A lone phenylalanine, set in a helix, marked a site on the tail assembly chaperone where hydrophobic and polar helical residues adjoined a loop rich in aspartate. A series of nanobody variants was ranked against this target, each made from the running best and compared with it. All structures were modelled, and every gain, loss or retention of binding was assessed by computation rather than measured.

Target sequence: MTAFTLDDIRAYAEEKYADVTITLPDAERESGEFKVVMLNPLRLGKEARDEVSRLQAVLDKNKDADEEDDVDQEAVLREVLGTVCERPIQGEKLNAALSDLTMVAAVFDKYTKGTSAGEA

Starting nanobody, numbered sequentially along the chain like the target: QVQLVESGGGLVQAGGSLRLSCAASGFTIGILAMAWFRRAPGKEREFVAAIRVFFGNTFYTDSVKGRFTISRDHAKNTVSLQMNSLRPEDTAVYYCATKLVFKRGYYWGQGTRVTVSA

Folding the sequences together gives this model.
């Protein structure tokens, strides 16, 4: 017997194609925490997928070694991070908490590594 | 910071296969894409294949479509190039490359030599 139940399929997909969660401090909440859920790319809705694709193409414009780079990569990466969040408020709070470029880079790295669990 | 170490090059007869690997280490603020380029003697370095970080989209130069396959192993932070049906014109030094956030251009490995004999 090789069939999965629908619940089995859901559990497998959630394990294999995990989202990435970041916890922010939030003293106004009972838990003291606000959770930011950055969705696995395969779980994005059509509008978010289209936007991520557009933003990635903007980043790709300057991939040649000798090409002049006039793209504001920080702004584009912040838009990507916000676009992949489960809810818009999560993106807003995340970006407000990322006070400098190194934090933006670190979150981006964690997200891409945490969601790269595809068919390797 | 980032180190790219290619392996898997060598001498092979036309029609044969080779699998190149590239390990990325020494991290890394963010990788947008991983790619393979090649340089034949007396020629400019040319694009061969790439895989993007989102959705795993792959791209190939026309001359290798259907013969070469790029793939990424998320667990080992490696990218591979499976080269099938090799031809003498595929003879080149193959370079692993990454496009990093906040960096201009690609970061390059040292290359691995592939020689395809007739």
């Amino acid at each position: 017997m090789t069939a999965f139940t629908l619940d089995d399929i859901r559990a497998y997909a959630e394990e294999k194609y995990a989202d990435v969660t970041i916890t922010l401090p939030d003293a106004e909440r009972e838990s003291g925490e606000f959770k930011v859920v950055m969705l696995n790319p395969l779980r994005l809705g059509k509008e978010a997928r289209d936007e991520v694709s557009r933003l990635q193409a903007v980043l790709d414009k300057n991939k040649d070694a000798d090409e002049e780079d006039d793209v504001d990569q920080e702004a584009v990466l912040r838009e990507v991070l916000g676009t992949v969040c489960e809810r818009p408020i999560q993106g807003e709070k995340l970006n407000a908490a990322l006070s400098d470029l190194t934090m933006v880079a670190a979150v981006f790295d964690k997200y891409t590594k945490g969601t790269s669990a595809g068919e390797a | 910071q980032v180190q790219l170490v290619e392996s898997g090059g060598g001498l092979v007869q036309a029609g044969g296969s080779l699998r190149l690997s590239c390990a990325a280490s020494g991290f890394t603020i963010g990788i947008l894409a991983m790619a393979w380029f090649r340089r034949a003697p007396g020629k400019e370095r040319e694009f061969v294949a790439a895989i993007r970080v989102f959705f795993g989209n792959t791209f190939y130069t026309d001359s290798v479509k259907g013969r070469f396959t790029i793939s990424r192993d998320h667990a080992k932070n490696t990218v591979s190039l499976q080269m099938n049906s090799l031809r003498p014109e595929d003879t080149a030094v193959y370079y692993c490359a990454t496009k990093l956030v906040f960096k201009r251009g690609y970061y390059w490995g040292q290359g691995t030599r592939v020689t395809v004999s007739a």

The first design combined Leu32Trp in CDR1 with Phe102Asn and Arg104Lys in CDR3, and its predicted binding was weaker than that of the start. Neither nanobody could be placed reliably on the target, so contacts offered no explanation.

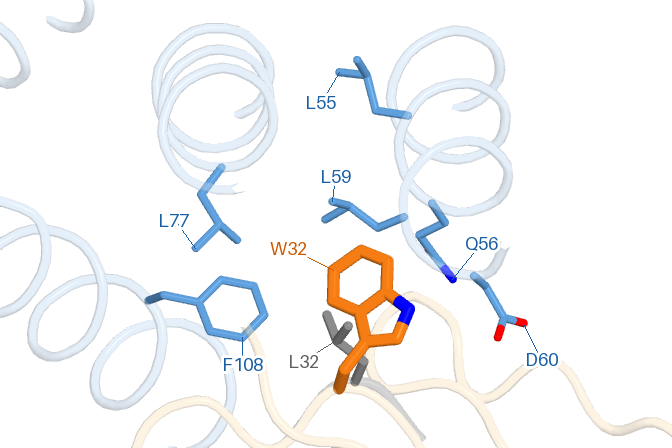
Leu32Trp is shown near target Gln56, Leu59, Asp60 and Phe108, with the old side chain gray, the new one orange and target residues blue. These views use one predicted model apiece and draw its polar contacts as dashes; the discussion ignores those that don't recur across predictions.

Phe102Arg with Arg104Lys lowered predicted affinity. The pair replaced an aromatic ring in CDR3 with a positive charge and shortened a basic side chain, and the binding mode remained uncertain.

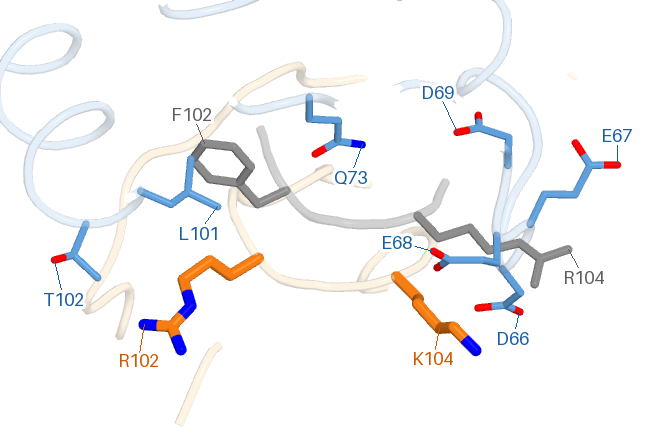
Phe102Arg and Arg104Lys are shown with target Asp66, Glu68, Gln73 and Leu101.

Leu32Thr, together with Phe54Tyr in CDR2, was predicted to diminish binding. Each introduced a hydroxyl at a hydrophobic position, but no dependable complex showed what those groups faced.

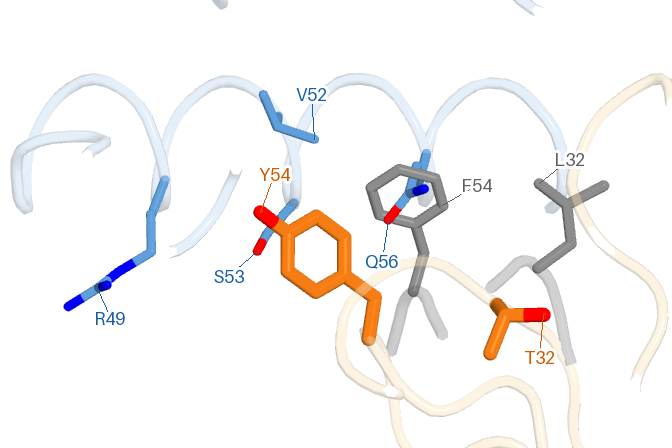
Phe54Tyr and Leu32Thr appear with target Arg49, Val52 and Gln56, the old binder laid onto the new pose.

With Phe27Ile, Ile29Gln and Phe102Asn, computed binding went down. Two aromatic rings were removed and two amides added, again without a settled orientation on the target.

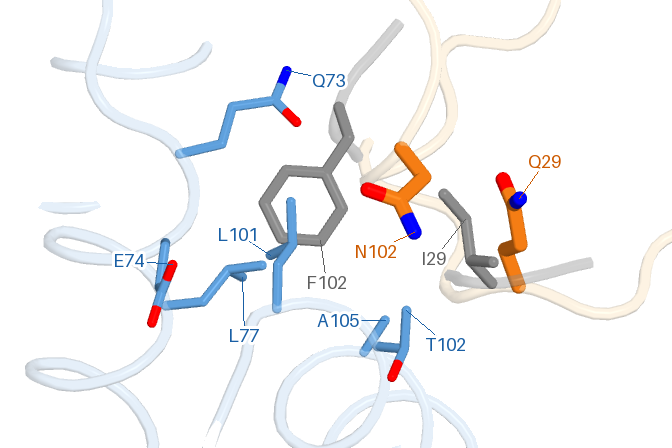
Phe102Asn and Ile29Gln are drawn with target Gln73, Leu77, Leu101 and Ala105.

The design carrying Phe54Ile and Val101Ser was expected to be a weaker binder. It put a branched aliphatic side chain in CDR2 and a small polar one in CDR3, and its contacts could not be assigned.

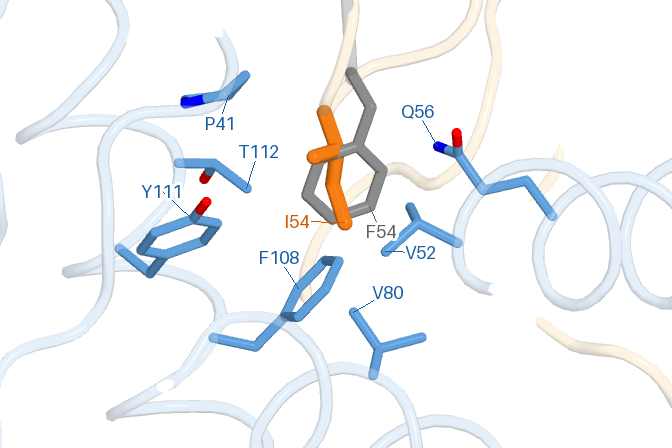
Phe54Ile is shown among target Pro41, Val52, Gln56 and Phe108.

Ile29Trp with Val53Ala gave lower predicted affinity. Adding bulk to CDR1 while trimming CDR2 left the interface undefined.

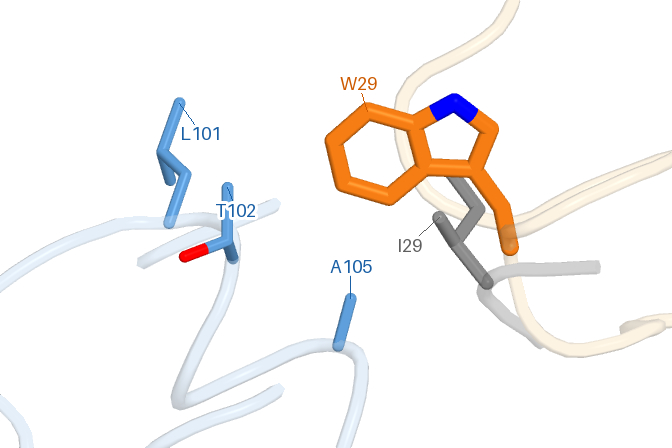
Ile29Trp appears beside target Leu101, Thr102 and Ala105.

Ile29Pro with Phe54Leu left predicted binding about unchanged, and the start remained the running best. This design did, however, adopt a credible pose. Binder Leu54 rested against target Val52, Gln56 and Tyr111 and made a backbone hydrogen bond to Gln56, while binder Pro29 only grazed target Asp109.

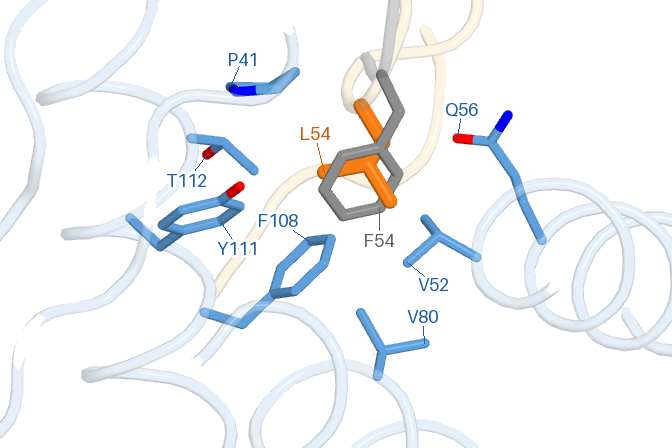
Phe54Leu is drawn with target Val52, Gln56, Phe108 and Tyr111.

Pairing Phe54Ile with Phe102Leu weakened predicted binding. Both positions stayed hydrophobic but lost their rings, and the model was too uncertain to reveal a cause.

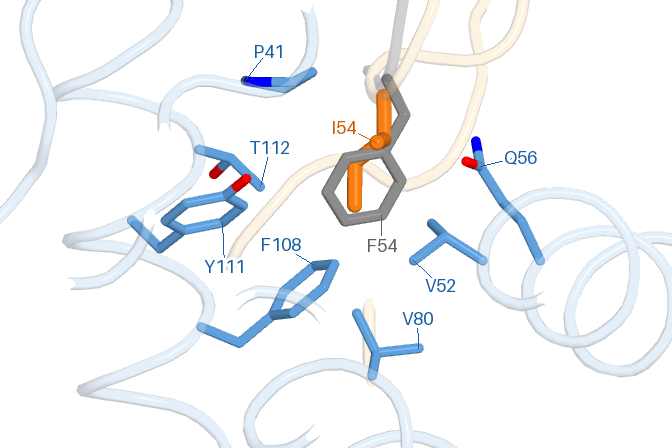
Phe54Ile is shown with target Pro41, Val52, Gln56 and Thr112.

Leu32Ile, Phe54Ile and Tyr106Lys were together predicted to boost binding, and this design became the running best. Where the start had no defined interface, binder Ile32 now packed against target Leu59 and Asp60. Binder Ile54 lay against target Pro41, Val52 and Gln56, with a backbone hydrogen bond to Gln56, and Lys106 in CDR3 hydrogen-bonded to the backbone of target Lys63. Isoleucine plausibly suited the largely nonpolar patch around position 54. Yet Phe54Ile had also appeared in two losing designs, so the accompanying substitutions evidently mattered.

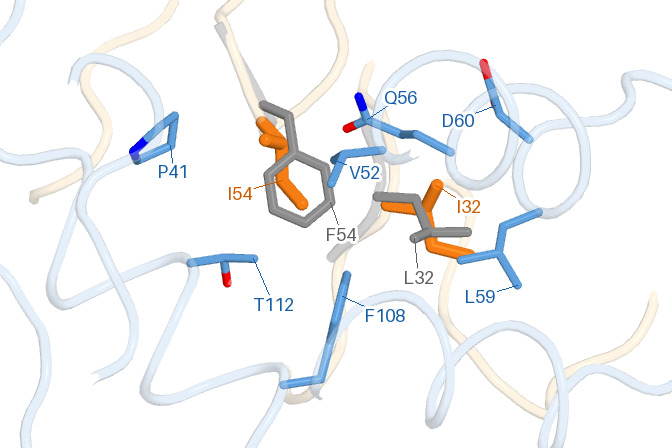
Phe54Ile and Leu32Ile appear with target Pro41, Val52, Gln56, Leu59 and Asp60.

Adding Arg52Trp, Val53Leu and Phe102Asn brought computed binding down, and the nanobody could no longer be placed reliably. In the running best, Arg52 had formed a salt bridge with target Asp60, Val53 had packed against target Thr112, and Phe102 had covered a patch including target Leu77, Leu101 and Ala105. Tryptophan cannot supply that charge, and asparagine offers little nonpolar surface, so either loss may have contributed.

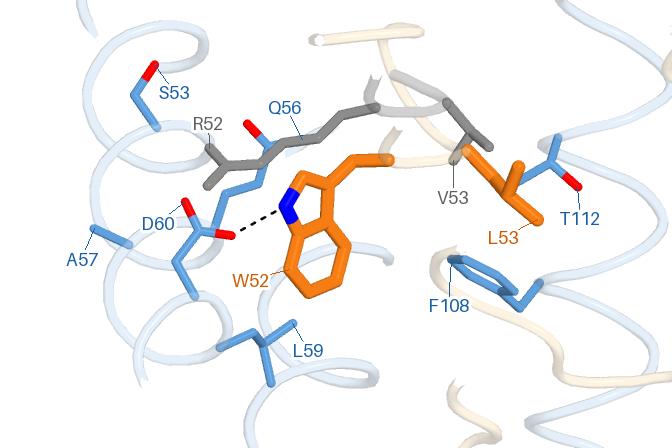
Arg52Trp and Val53Leu are drawn with target Gln56, Asp60, Phe108 and Thr112.

With Ile29Leu and Leu100Thr, predicted binding was far stronger, and both were carried forward. Binder Ile29 had contacted target Ala105 and Asp109, whereas Leu29 met Ala106 and Asp109. In CDR3, Leu100 had lacked a steady partner, and Thr100 merely brushed target Gln73. Elsewhere, binder Val53 and Ile54 both gained packing against target Phe108, and binder Arg52 traded packing on target Asp60 for a hydrogen bond to its backbone. Binder Gly30 lost a backbone hydrogen bond to target Asp109, and binder Ile32 lost contact with Asp60. Closer seating of CDR2 on the phenylalanine may explain the gain, although neither substitution was tested alone.

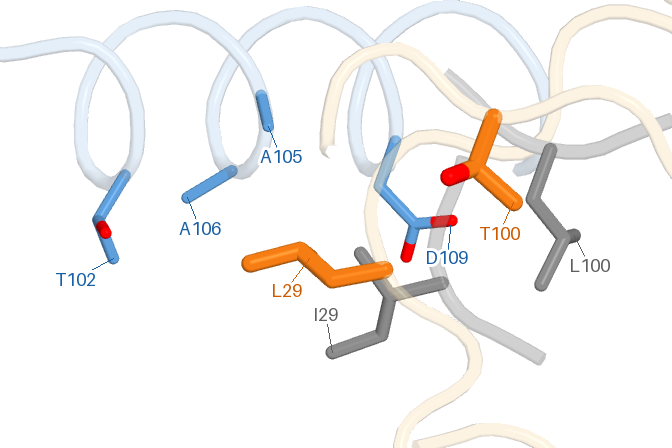
Ile29Leu and Leu100Thr are shown with target Thr102, Ala105, Ala106 and Asp109.

The design with Ile31Val, Phe55Ile and Asn57Gly was expected to be a much weaker binder. The ring of binder Phe55 had spanned target Pro41, Leu44, Arg49 and Val52; isoleucine no longer reached Leu44, though it added a backbone hydrogen bond to target Gln56. Binder position 31 stayed marginal, and Gly57 gave up a faint contact with Gln56. Among other shifts, binder Val53 left target Thr112 and binder Phe47 left target Lys63. A smaller side chain and a flexible glycine may together have loosened CDR2.

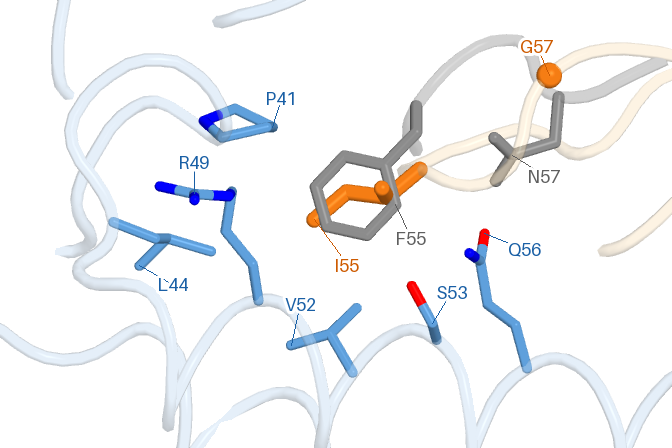
Phe55Ile and Asn57Gly appear with target Pro41, Leu44, Arg49, Val52 and Gln56.

Phe59Tyr, Arg104Pro and Gly105Ala sharply lowered predicted affinity. Binder Phe59 had leaned on target Lys63, but tyrosine found no steady partner. Binder Arg104 had lain along target Glu68 and Asp70, whereas proline only skimmed Glu68, and binder Val101 lost its backbone hydrogen bond to target Gln73. New interactions, including a backbone hydrogen bond from binder Ala105 to target Glu68 and a salt bridge from binder Lys99 to target Asp69, did not compensate. Removing a positive charge beside the acidic loop while stiffening CDR3 was a possible cause.

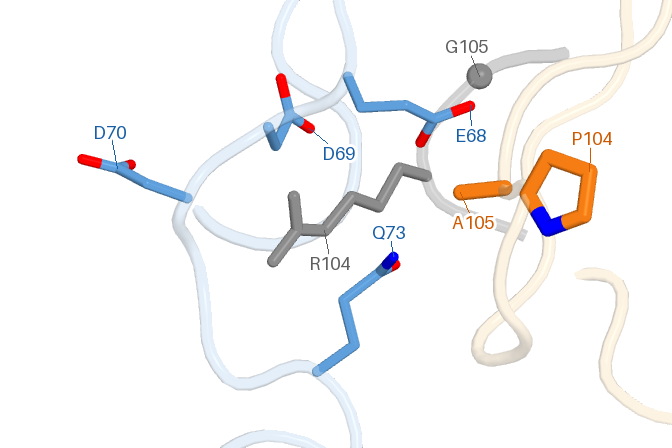
Arg104Pro and Gly105Ala are drawn with target Glu68, Asp69, Asp70 and Gln73.

Ala33Leu and Met34Asp in CDR1 raised computed binding, giving a new running best. Binder Ala33 had scarcely reached target Asp60, while the longer leucine packed against both Asp60 and Lys63. Neither residue at binder position 34 engaged the target steadily. Binder Phe47 gained contact with target Asp64, and binder Lys99 a hydrogen bond to target Asn62. The added packing may have outweighed several costs: binder Arg52 lost its bond to the Asp60 backbone and sat near the like charge of target Lys63, and binder Phe55 and Trp108 lost target Leu44 and Ala65, respectively.

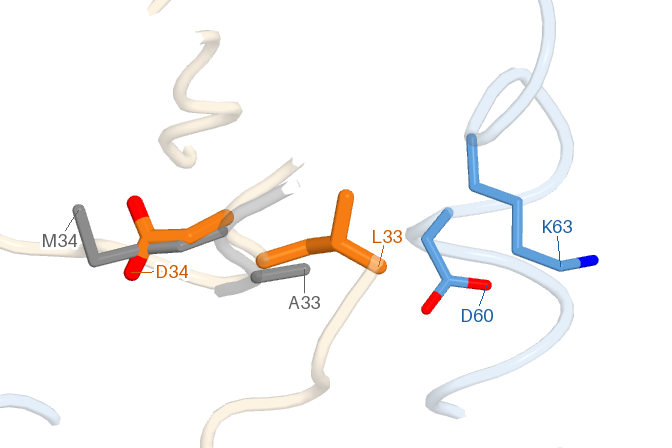
Ala33Leu and Met34Asp are shown with target Asp60 and Lys63.

Gly30Lys, Phe55Thr and Asn57Leu were predicted to diminish binding greatly, and no trustworthy pose remained. Binder Gly30 had lightly touched target Ala105 and Phe108, where lysine may not have fitted, and binder Asn57 had only grazed target Gln56. Threonine was probably too small and polar to replace binder Phe55 against target Pro41, Arg49 and Val52.

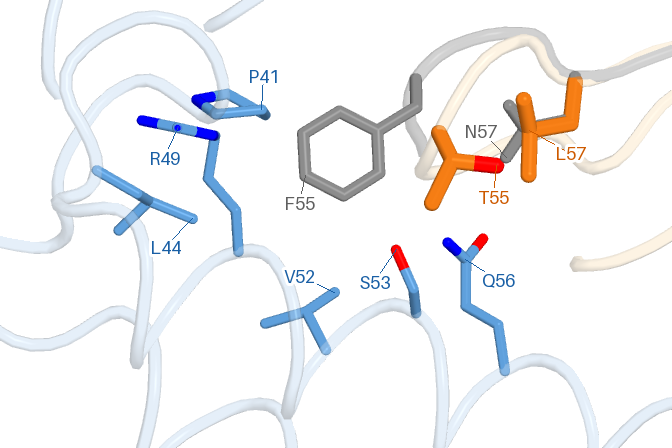
Phe55Thr and Asn57Leu appear with target Pro41, Arg49, Val52 and Gln56, the variant laid onto the earlier design's pose.

After Leu29Ile and Leu33Gln, predicted binding was far weaker. Binder Ile29 kept leucine's contacts with target Ala105, Ala106 and Asp109. Binder Gln33 likewise retained target Asp60 and Lys63, and even added a hydrogen bond to Asp60, so local contacts did not explain the drop. Farther away, binder Lys99 and Arg104 both lost hydrogen bonds to target Asn62, suggesting a shift in CDR3.

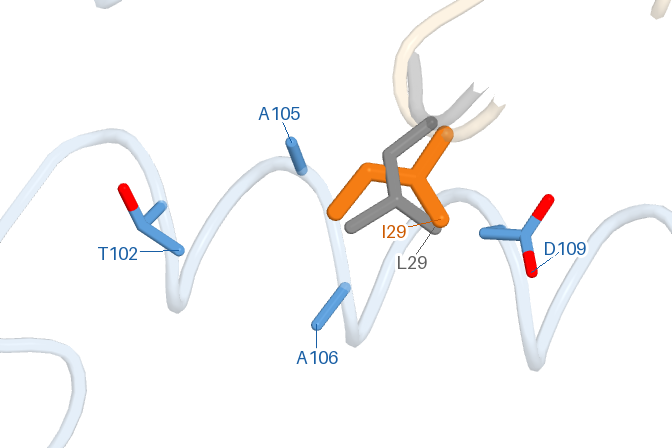
Leu29Ile is drawn with target Thr102, Ala105, Ala106 and Asp109.

The best design overall carried Ile29Leu, Leu32Ile, Ala33Leu, Met34Asp, Phe54Ile, Leu100Thr and Tyr106Lys. Its interface was modelled with confidence, and its predicted binding was far stronger than that of the start.

Final sequence: QVQLVESGGGLVQAGGSLRLSCAASGFTLGIILDAWFRRAPGKEREFVAAIRVIFGNTFYTDSVKGRFTISRDHAKNTVSLQMNSLRPEDTAVYYCATKTVFKRGKYWGQGTRVTVSA

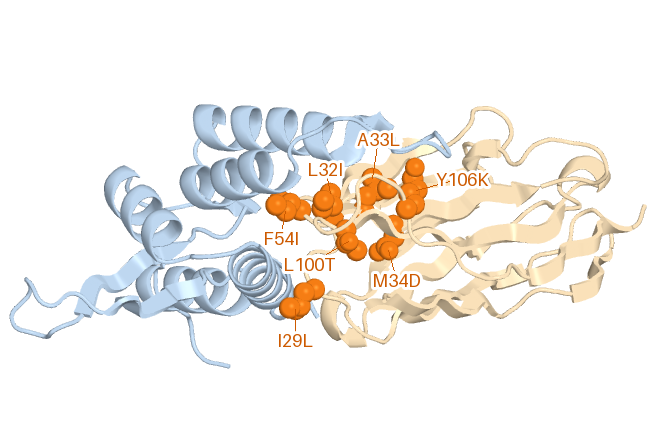
The whole final complex is shown with the target pale blue, the binder pale orange and side chains that differ from the start as orange spheres.

The predictions favored hydrophobic side chains against the target's helices. In CDR2, these were Val53 on target Thr112, Ile54 reaching target Phe108 with a backbone hydrogen bond to Gln56, and aromatic Phe55 across target Pro41, Arg49 and Val52. In CDR1, they were aliphatic Leu29, Ile32 and Leu33, and in CDR3, Val101 and Phe102 around target Leu101. Acidic regions were best matched by positive charge: binder Arg52, Arg45 and Lys99 paired with target Asp60, Asp66 and Asp69, respectively, while binder Arg104 and Lys106 lined the loop. A small polar residue was favored at binder position 100, where the CDR3 backbone bonded to target Gln73.

The predictions disfavored designs that replaced binder Phe55, Phe102, Arg52 or Arg104, put lysine at position 30, or combined isoleucine at 29 with glutamine at 33. Because the substitutions always came in groups, these preferences applied most securely to the combinations tested.